Designing a minibinder against a Parabacteroides HU domain protein

The target is an HU domain-containing protein from Parabacteroides, possibly just one domain of it. Its site is mostly helical, with a hydrophobic patch bordered by acidic and basic side chains.

Target sequence: MIKYKKIQRQSQNTEVRSSRKKAVSTKEISLEIENEIGIPVIRCMSVLDAFVESLYKHLGNGEPVTLEGLGTFSTKLMIEEGKVVAKKVKLVSSKQMRERLKQFQLEEDTED

Starting design, a 63-residue minibinder: QPAWATTELDRRKLRLFRMPIGDDGGFDAETMRRVERAMRRARSMLAFEDALYEIYLAWLRAQ

Here is the predicted structure of the unmutated complex.
Amino acid sequence: MIKYKKIQRQSQNTEVRSSRKKAVSTKEISLEIENEIGIPVIRCMSVLDAFVESLYKHLGNGEPVTLEGLGTFSTKLMIEEGKVVAKKVKLVSSKQMRERLKQFQLEEDTED
Amino acid sequence: QPAWATTELDRRKLRLFRMPIGDDGGFDAETMRRVERAMRRARSMLAFEDALYEIYLAWLRAQ
Repeated sequence: MIKYKKIQRQSQNTEVRSSRKKAVSTKEISLEIENEIGIPVIRCMSVLDAFVESLYKHLGNGEPVTLEGLGTFSTKLMIEEGKVVAKKVKLVSSKQMRERLKQFQLEEDTED
Repeated sequence: QPAWATTELDRRKLRLFRMPIGDDGGFDAETMRRVERAMRRARSMLAFEDALYEIYLAWLRAQ
């Protein structure tokens, strides 16, 4: 029985997987920095907040922001029928970041 | 937003404090009073950060 013909796309050849681990928080990152170089955790959090504010300012003005070793943040416009319907932030990883990630493997669960 | 928070400096201090600084449950009422006093008195972000760090460390020791 066929009520309506379903339009099914063939699955893509590309599989995308991501870690199921809990995200690391700003405070946790700040504690790591304090442990490594001695800058107080509260000051680290303040610097990270100021960085996010700088991202808001530049990305909101259409200016990409590059961090060496990490990548480039930019604003992407979603346009439908000649109208901007959404604005998104995208990060394009740097070459250094991609090289470091080559050693990363998703581990199986470690129950054993 | 508190009525006293009228400058860019005041807004920055408030944003920093609103980050999850206290462990899991946040600061108790006494610690909150110390933070509010530091917010009113600090004339720079560096001064506020130093004061807030001292308050945070004291709070940790009391846990």

The binder meets the site mainly through its first and third helices. All structures and binding effects here come from computation rather than measurement. Each mutant is made from, and compared with, the best design so far, called the reference. Mutations are always in the binder.

The first mutant changes R to L at position 15 and L to M at position 16, both in helix 1. R15 forms salt bridges with target D49 and E53, and L16 rests against target M45 and S46. The mutant ranks far lower, with no reliably modelled complex. Removing a positive charge beside acidic residues is a plausible cause, though the mutations cannot be judged separately.

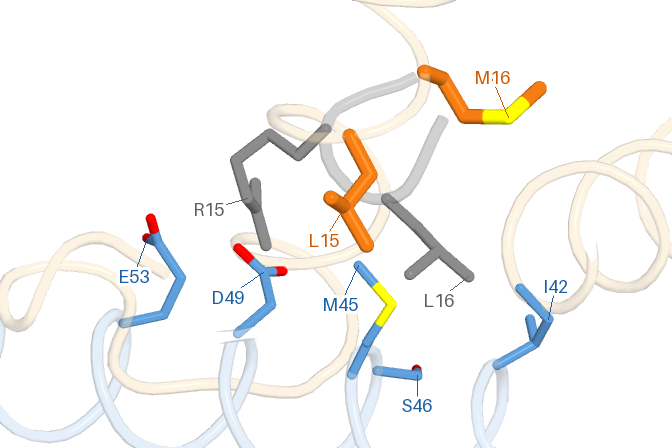
R to L at position 15 and L to M at position 16, overlaid on the reference pose near target M45, S46, D49 and E53, with old side chains gray, new ones orange and target residues blue. In every panel, a dashed line is a polar contact in that particular model; the text goes by what most predictions agree on, which may be fewer bonds.

Next, R to K at position 15, facing the same acids, is paired with Y to F at position 56, where the helix 3 tyrosine lies against target V41 and I42. The predicted effect is strongly negative, and the binder's placement becomes uncertain. Both mutations are conservative, but lysine's shorter reach or the missing hydroxyl may matter.

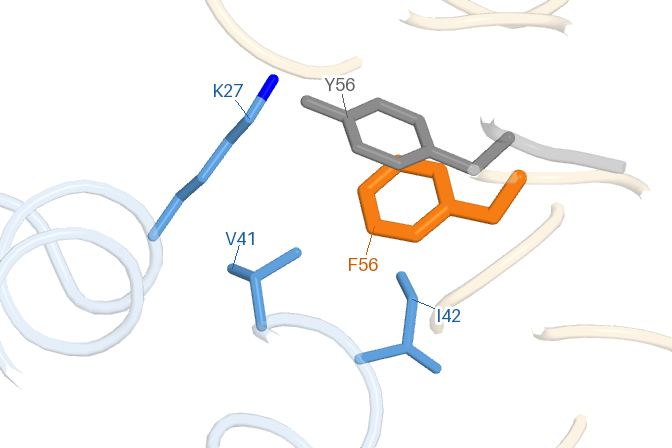
Y to F at position 56, overlaid on the reference pose near target K27, V41 and I42.

Now consider I to V at position 21 with L to V at position 52. Both original side chains touch target I42, and I21 also meets target M45 and makes a backbone hydrogen bond to target K27. Predicted affinity is far lower, and no convincing arrangement emerges. The smaller valines may leave the hydrophobic patch poorly covered.

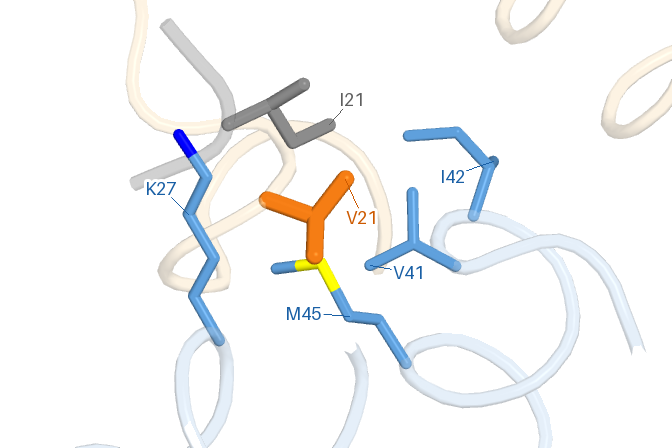
I to V at position 21, overlaid on the reference pose near target K27, I42 and M45.

R to K at position 15 returns, this time with Y to L at position 53. Y53 covers target P40, V41 and I42 and hydrogen-bonds to target E34. The pair is predicted to be severely damaging, leaving no trustworthy contacts to inspect. Leucine lacks both ring and hydroxyl, although the lysine could also be responsible.

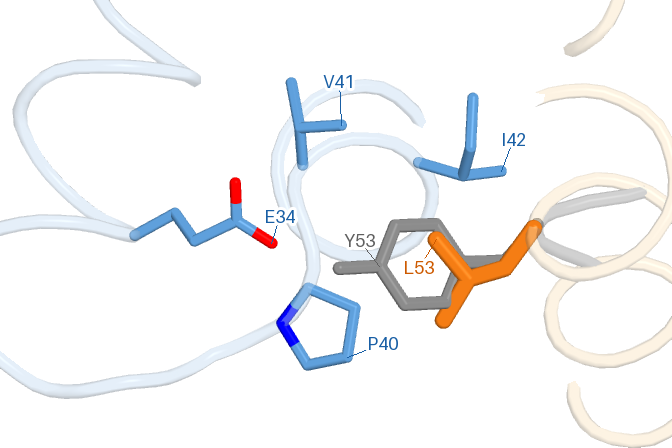
Y to L at position 53, overlaid on the reference pose near target E34, P40, V41 and I42.

In helix 3, L to F at position 46 accompanies D to V at position 50. Both original residues engage target R43, L46 by a backbone hydrogen bond and D50 by a salt bridge. This mutant ranks much lower and cannot be placed with confidence. Valine cannot pair with arginine's charge, which may contribute.

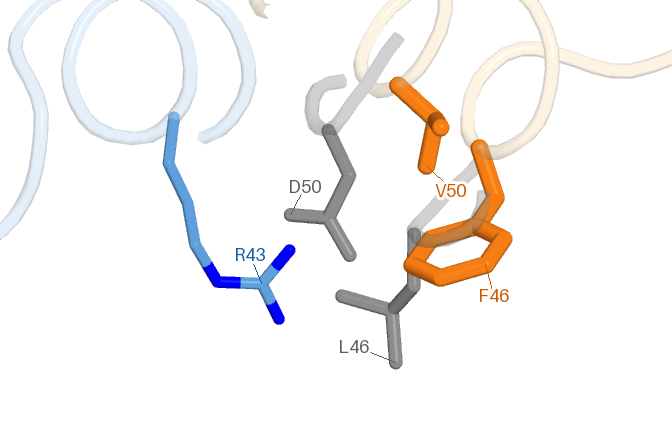
L to F at position 46 and D to V at position 50, beside target R43.

Another mutant has L to W at position 46, again beside target R43, and E to Q at position 49. E49 forms a salt bridge with that arginine and a hydrogen bond with target S46. The predicted effect is large and negative, with the geometry unresolved. Either the lost charge or tryptophan's bulk could explain it.

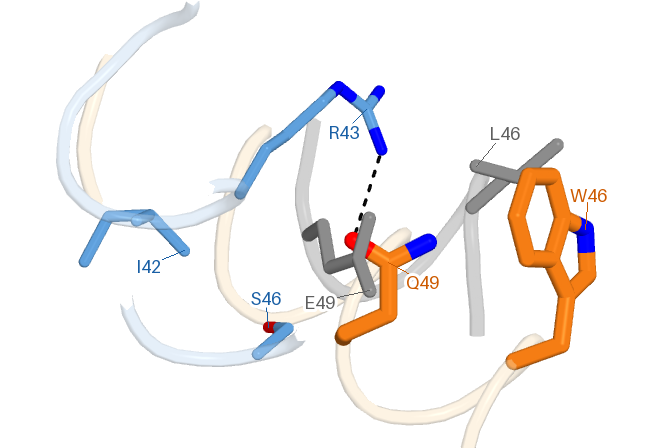
L to W at position 46 and E to Q at position 49, beside target I42, R43 and S46.

Take L to F at position 16 with D to E at position 50. The leucine touches target M45 and S46, while the aspartate pairs with target R43. Predicted affinity is much lower, and no dependable complex results. Charge is conserved, so the larger side chains may simply fit badly.

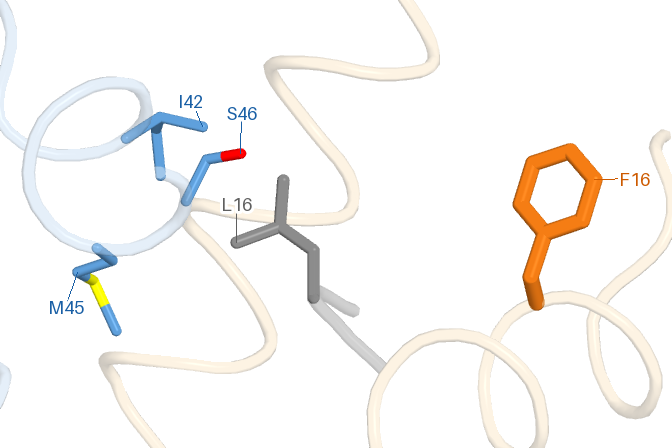
L to F at position 16, overlaid on the reference pose near target I42, M45 and S46.

R to K at position 12 comes with Y to R at position 53. R12 only grazes target S46 and A50, whereas Y53 spans target E34 and P40 through I42. The combination ranks far lower, without a clear binding mode. Arginine could in principle pair with target E34, but is probably a poor cover for the nonpolar residues nearby.

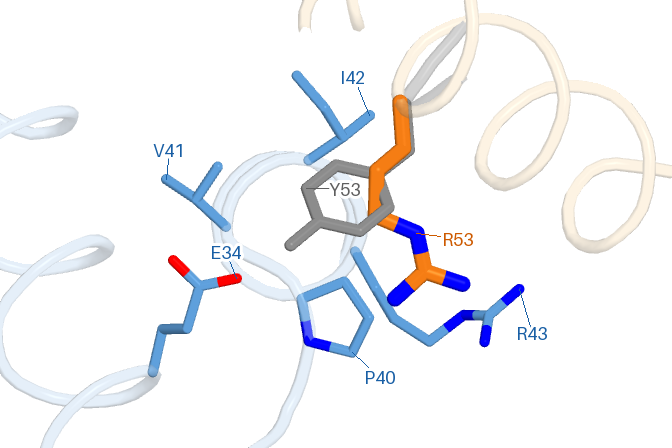
Y to R at position 53, overlaid on the reference pose near target E34, P40, V41 and I42.

The next mutant changes P to L at position 20 and M to Q at position 32. P20 lightly brushes target K27 and M45, and M32, in helix 2, makes no consistent contact. Predicted affinity is higher, and this becomes the reference. L20 now sits against target I42 and M45 and makes a backbone hydrogen bond to target K27, taking over the role of binder I21. Unlike proline, leucine offers a backbone NH and a projecting hydrophobic side chain. Q32 stays out of the interface, so L20 is the likelier cause, though it is not tested alone.

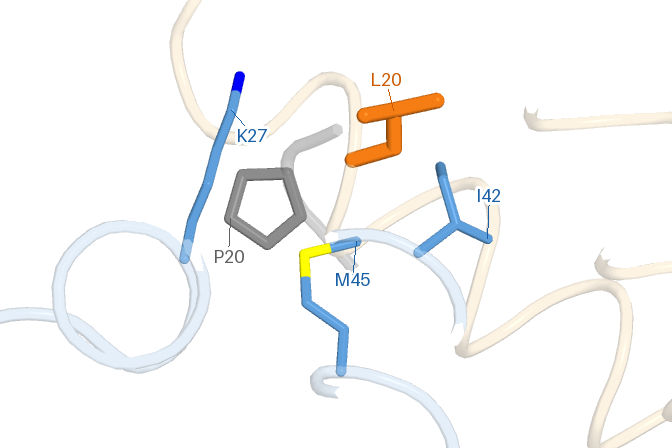
P to L at position 20, beside target K27, I42 and M45.

On this reference, R to H at position 15 joins L to E at position 46, replacing the arginine paired with target D49 and E53 and the leucine lying against target R43. The predicted effect is strongly negative. H15 makes only a hydrogen bond to target D49, and E46 scarcely reaches target R43 despite its complementary charge. Binder R11 and R12 pick up salt bridges to target E53 and D49 respectively, apparently without making up the loss.

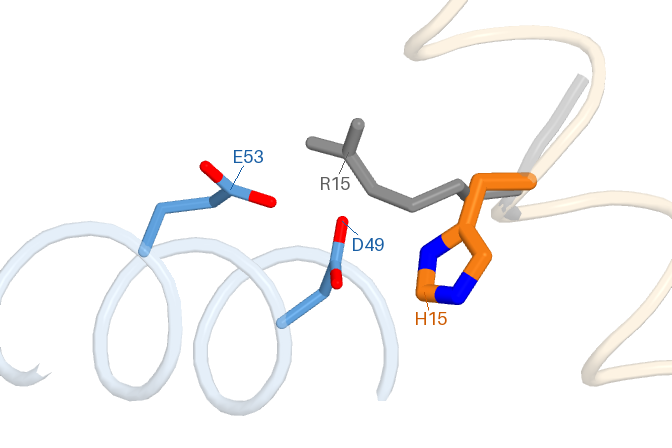
R to H at position 15, beside target D49 and E53.

M to V at position 45 is combined with Y to H at position 53. The binder's M45 just skims target S46, while Y53 contacts target E34, P40, V41 and I42. The mutant ranks lower. V45 remains marginal, but H53 loses the hydrogen bond and only brushes target P40 and I42, suggesting that its ring is too small for this surface.

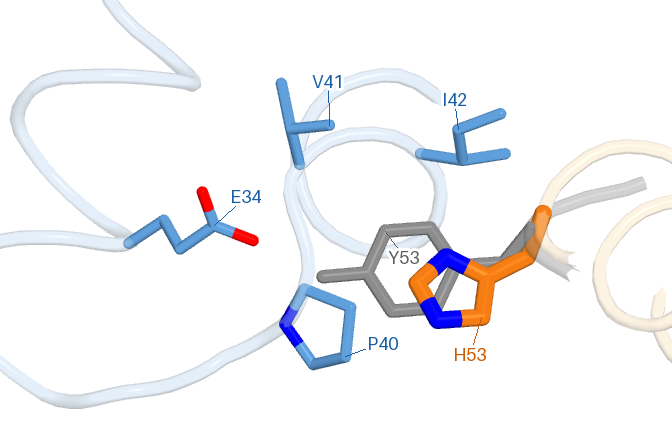
Y to H at position 53, beside target E34, P40, V41 and I42.

Next come M to I at position 19 and I to K at position 21. M19 touches target T26, M45 and D49, and I21 by now has no stable partner. The pair is predicted to be advantageous, and both mutations are carried forward. I19 keeps the same neighbours and K21 gains none, so the contacts do not explain the improvement. Lysine may suit a position no longer covered by the target.

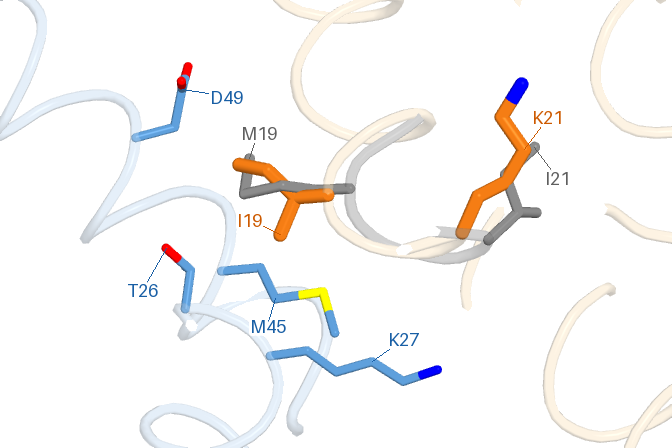
M to I at position 19 and I to K at position 21, with target T26, K27, M45 and D49.

L to I at position 9 is tried with L to V at position 16. L9 has no regular target contact, and L16 meets target M45 and S46. This mutant ranks higher and becomes the reference. I9 remains outside the interface, V16 touches only target S46, and binder I19 loses contact with target D49. The contacts offer no clear explanation, but a preference for a compact residue at 16 would fit the earlier methionine and phenylalanine mutants.

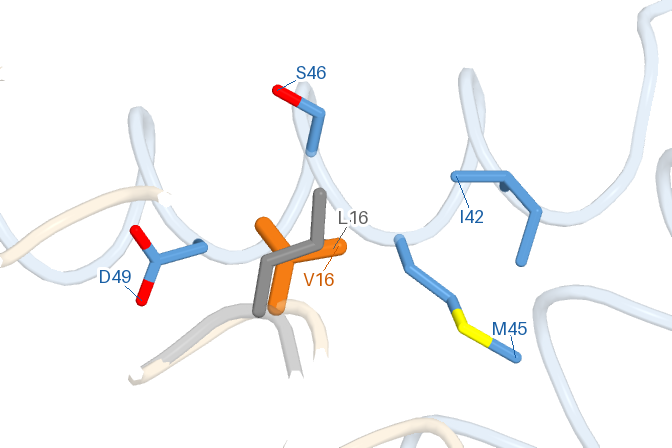
L to V at position 16, with target I42, M45, S46 and D49.

Now take L to I at position 20 and D to P at position 23. L20 contacts target K27, I42 and M45, while D23, in a loop, forms a salt bridge with target K22. Predicted affinity is lower. I20 preserves leucine's contacts, but P23 has no lasting partner, so the lost salt bridge or a stiffened loop is the likelier cause.

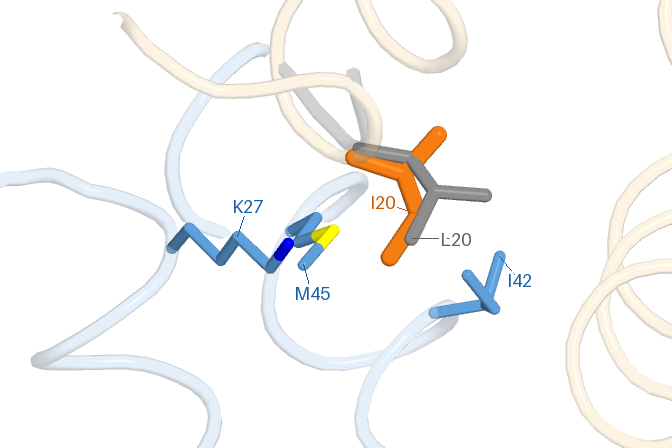
L to I at position 20, beside target K27, I42 and M45.

R to M at position 15 is paired with I to W at position 19. R15 bridges target D49 and E53, and I19 nestles among target T26, K27 and M45. The result is predicted to be highly damaging, with no credible placement. Methionine lacks arginine's charge, and tryptophan may crowd its neighbours.

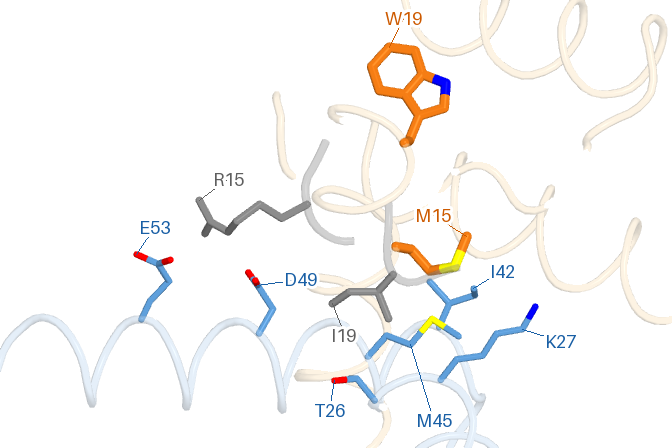
R to M at position 15 and I to W at position 19, overlaid on the reference pose near target T26, K27, M45, D49 and E53.

Another mutant changes L to G at position 20 and L to M at position 52. Both leucines lean on target I42, with L20 also reaching target M45 and K27. It ranks far lower, and its contacts cannot be read reliably. Glycine removes the hydrophobic side chain and may loosen the helix, while methionine's share is unknown.

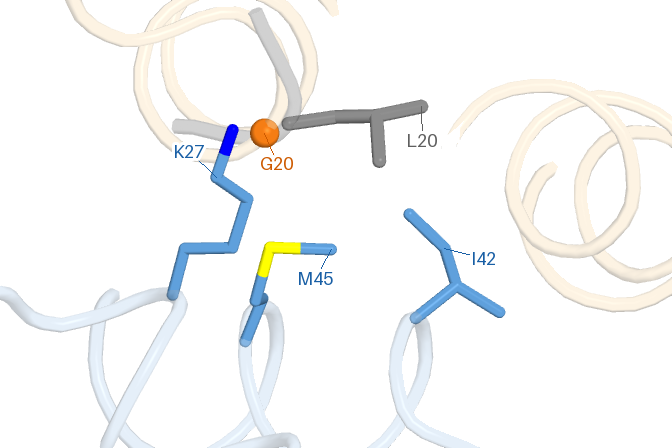
L to G at position 20, beside target K27, I42 and M45.

Consider E to I at position 49 with Y to L at position 53. E49 engages target I42, R43 and S46, and Y53 reaches target E34 and P40 through I42. Predicted affinity is far lower, with no well-defined complex. Neither new side chain can form hydrogen bonds or salt bridges, suggesting that hydrophobicity alone is insufficient here.

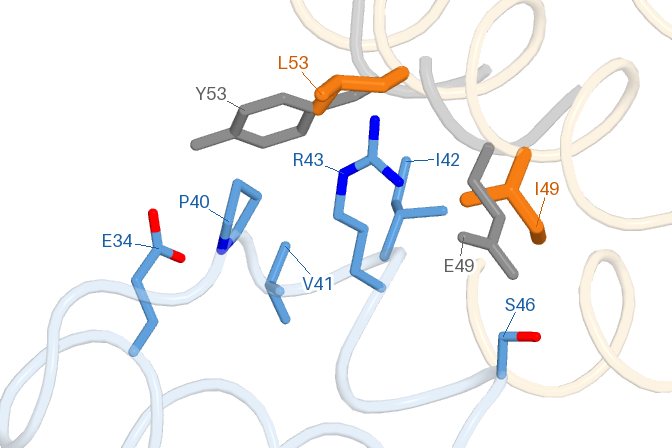
E to I at position 49 and Y to L at position 53, with target E34, P40, V41, I42, R43 and S46.

R to A at position 15 comes with D to E at position 50. The arginine pairs with target D49 and E53, and the aspartate with target R43. The predicted effect is negative. A15 hardly touches target D49, and E50 has no steady contact despite keeping the charge. Binder R11 takes up salt bridges with target D49 and E53, which might soften the loss, although similar substitute contacts do not rescue the histidine mutant.

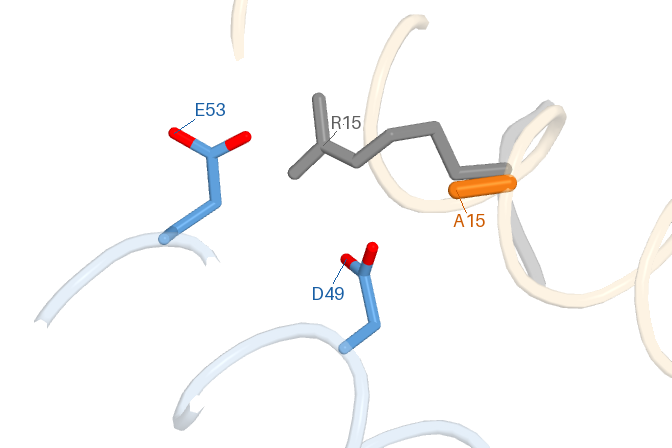
R to A at position 15, beside target D49 and E53.

The best design overall is the last reference, which carries I9, V16, I19, L20, K21 and Q32. It ranks far higher than the start, and its interface is predicted with confidence.

Final sequence: QPAWATTEIDRRKLRVFRILKGDDGGFDAETQRRVERAMRRARSMLAFEDALYEIYLAWLRAQ

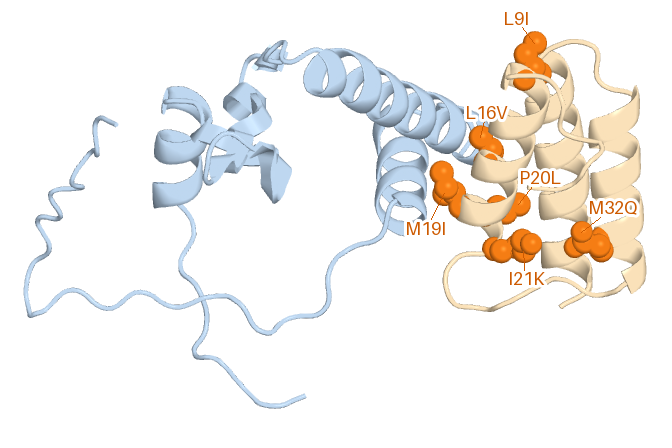
The whole final complex, with the target pale blue, the binder pale orange and side chains that differ from the start as orange spheres.

Because the mutations come in pairs, preferences at single positions remain inferences. The predictions favor hydrophobic cover over target P40, V41, I42 and M45, supplied by binder I19, L20, L52, Y53 and Y56, with a compact residue such as valine at 16. Tyrosine seems especially suited to position 53, where it also hydrogen-bonds to target E34.

Around that patch, they favor matched charges: arginine at 15 for target D49 and E53, glutamate at 49 and aspartate at 50 for target R43, and aspartate at 23 for target K22. They argue against removing those charges, adding bulk at 16 or 19, replacing leucine at 46, or shrinking the side chains at 20, 52 and 53. Even swaps that keep the charge at 15 and 50 appear only in lower-ranking mutants, so shape and reach probably matter alongside charge.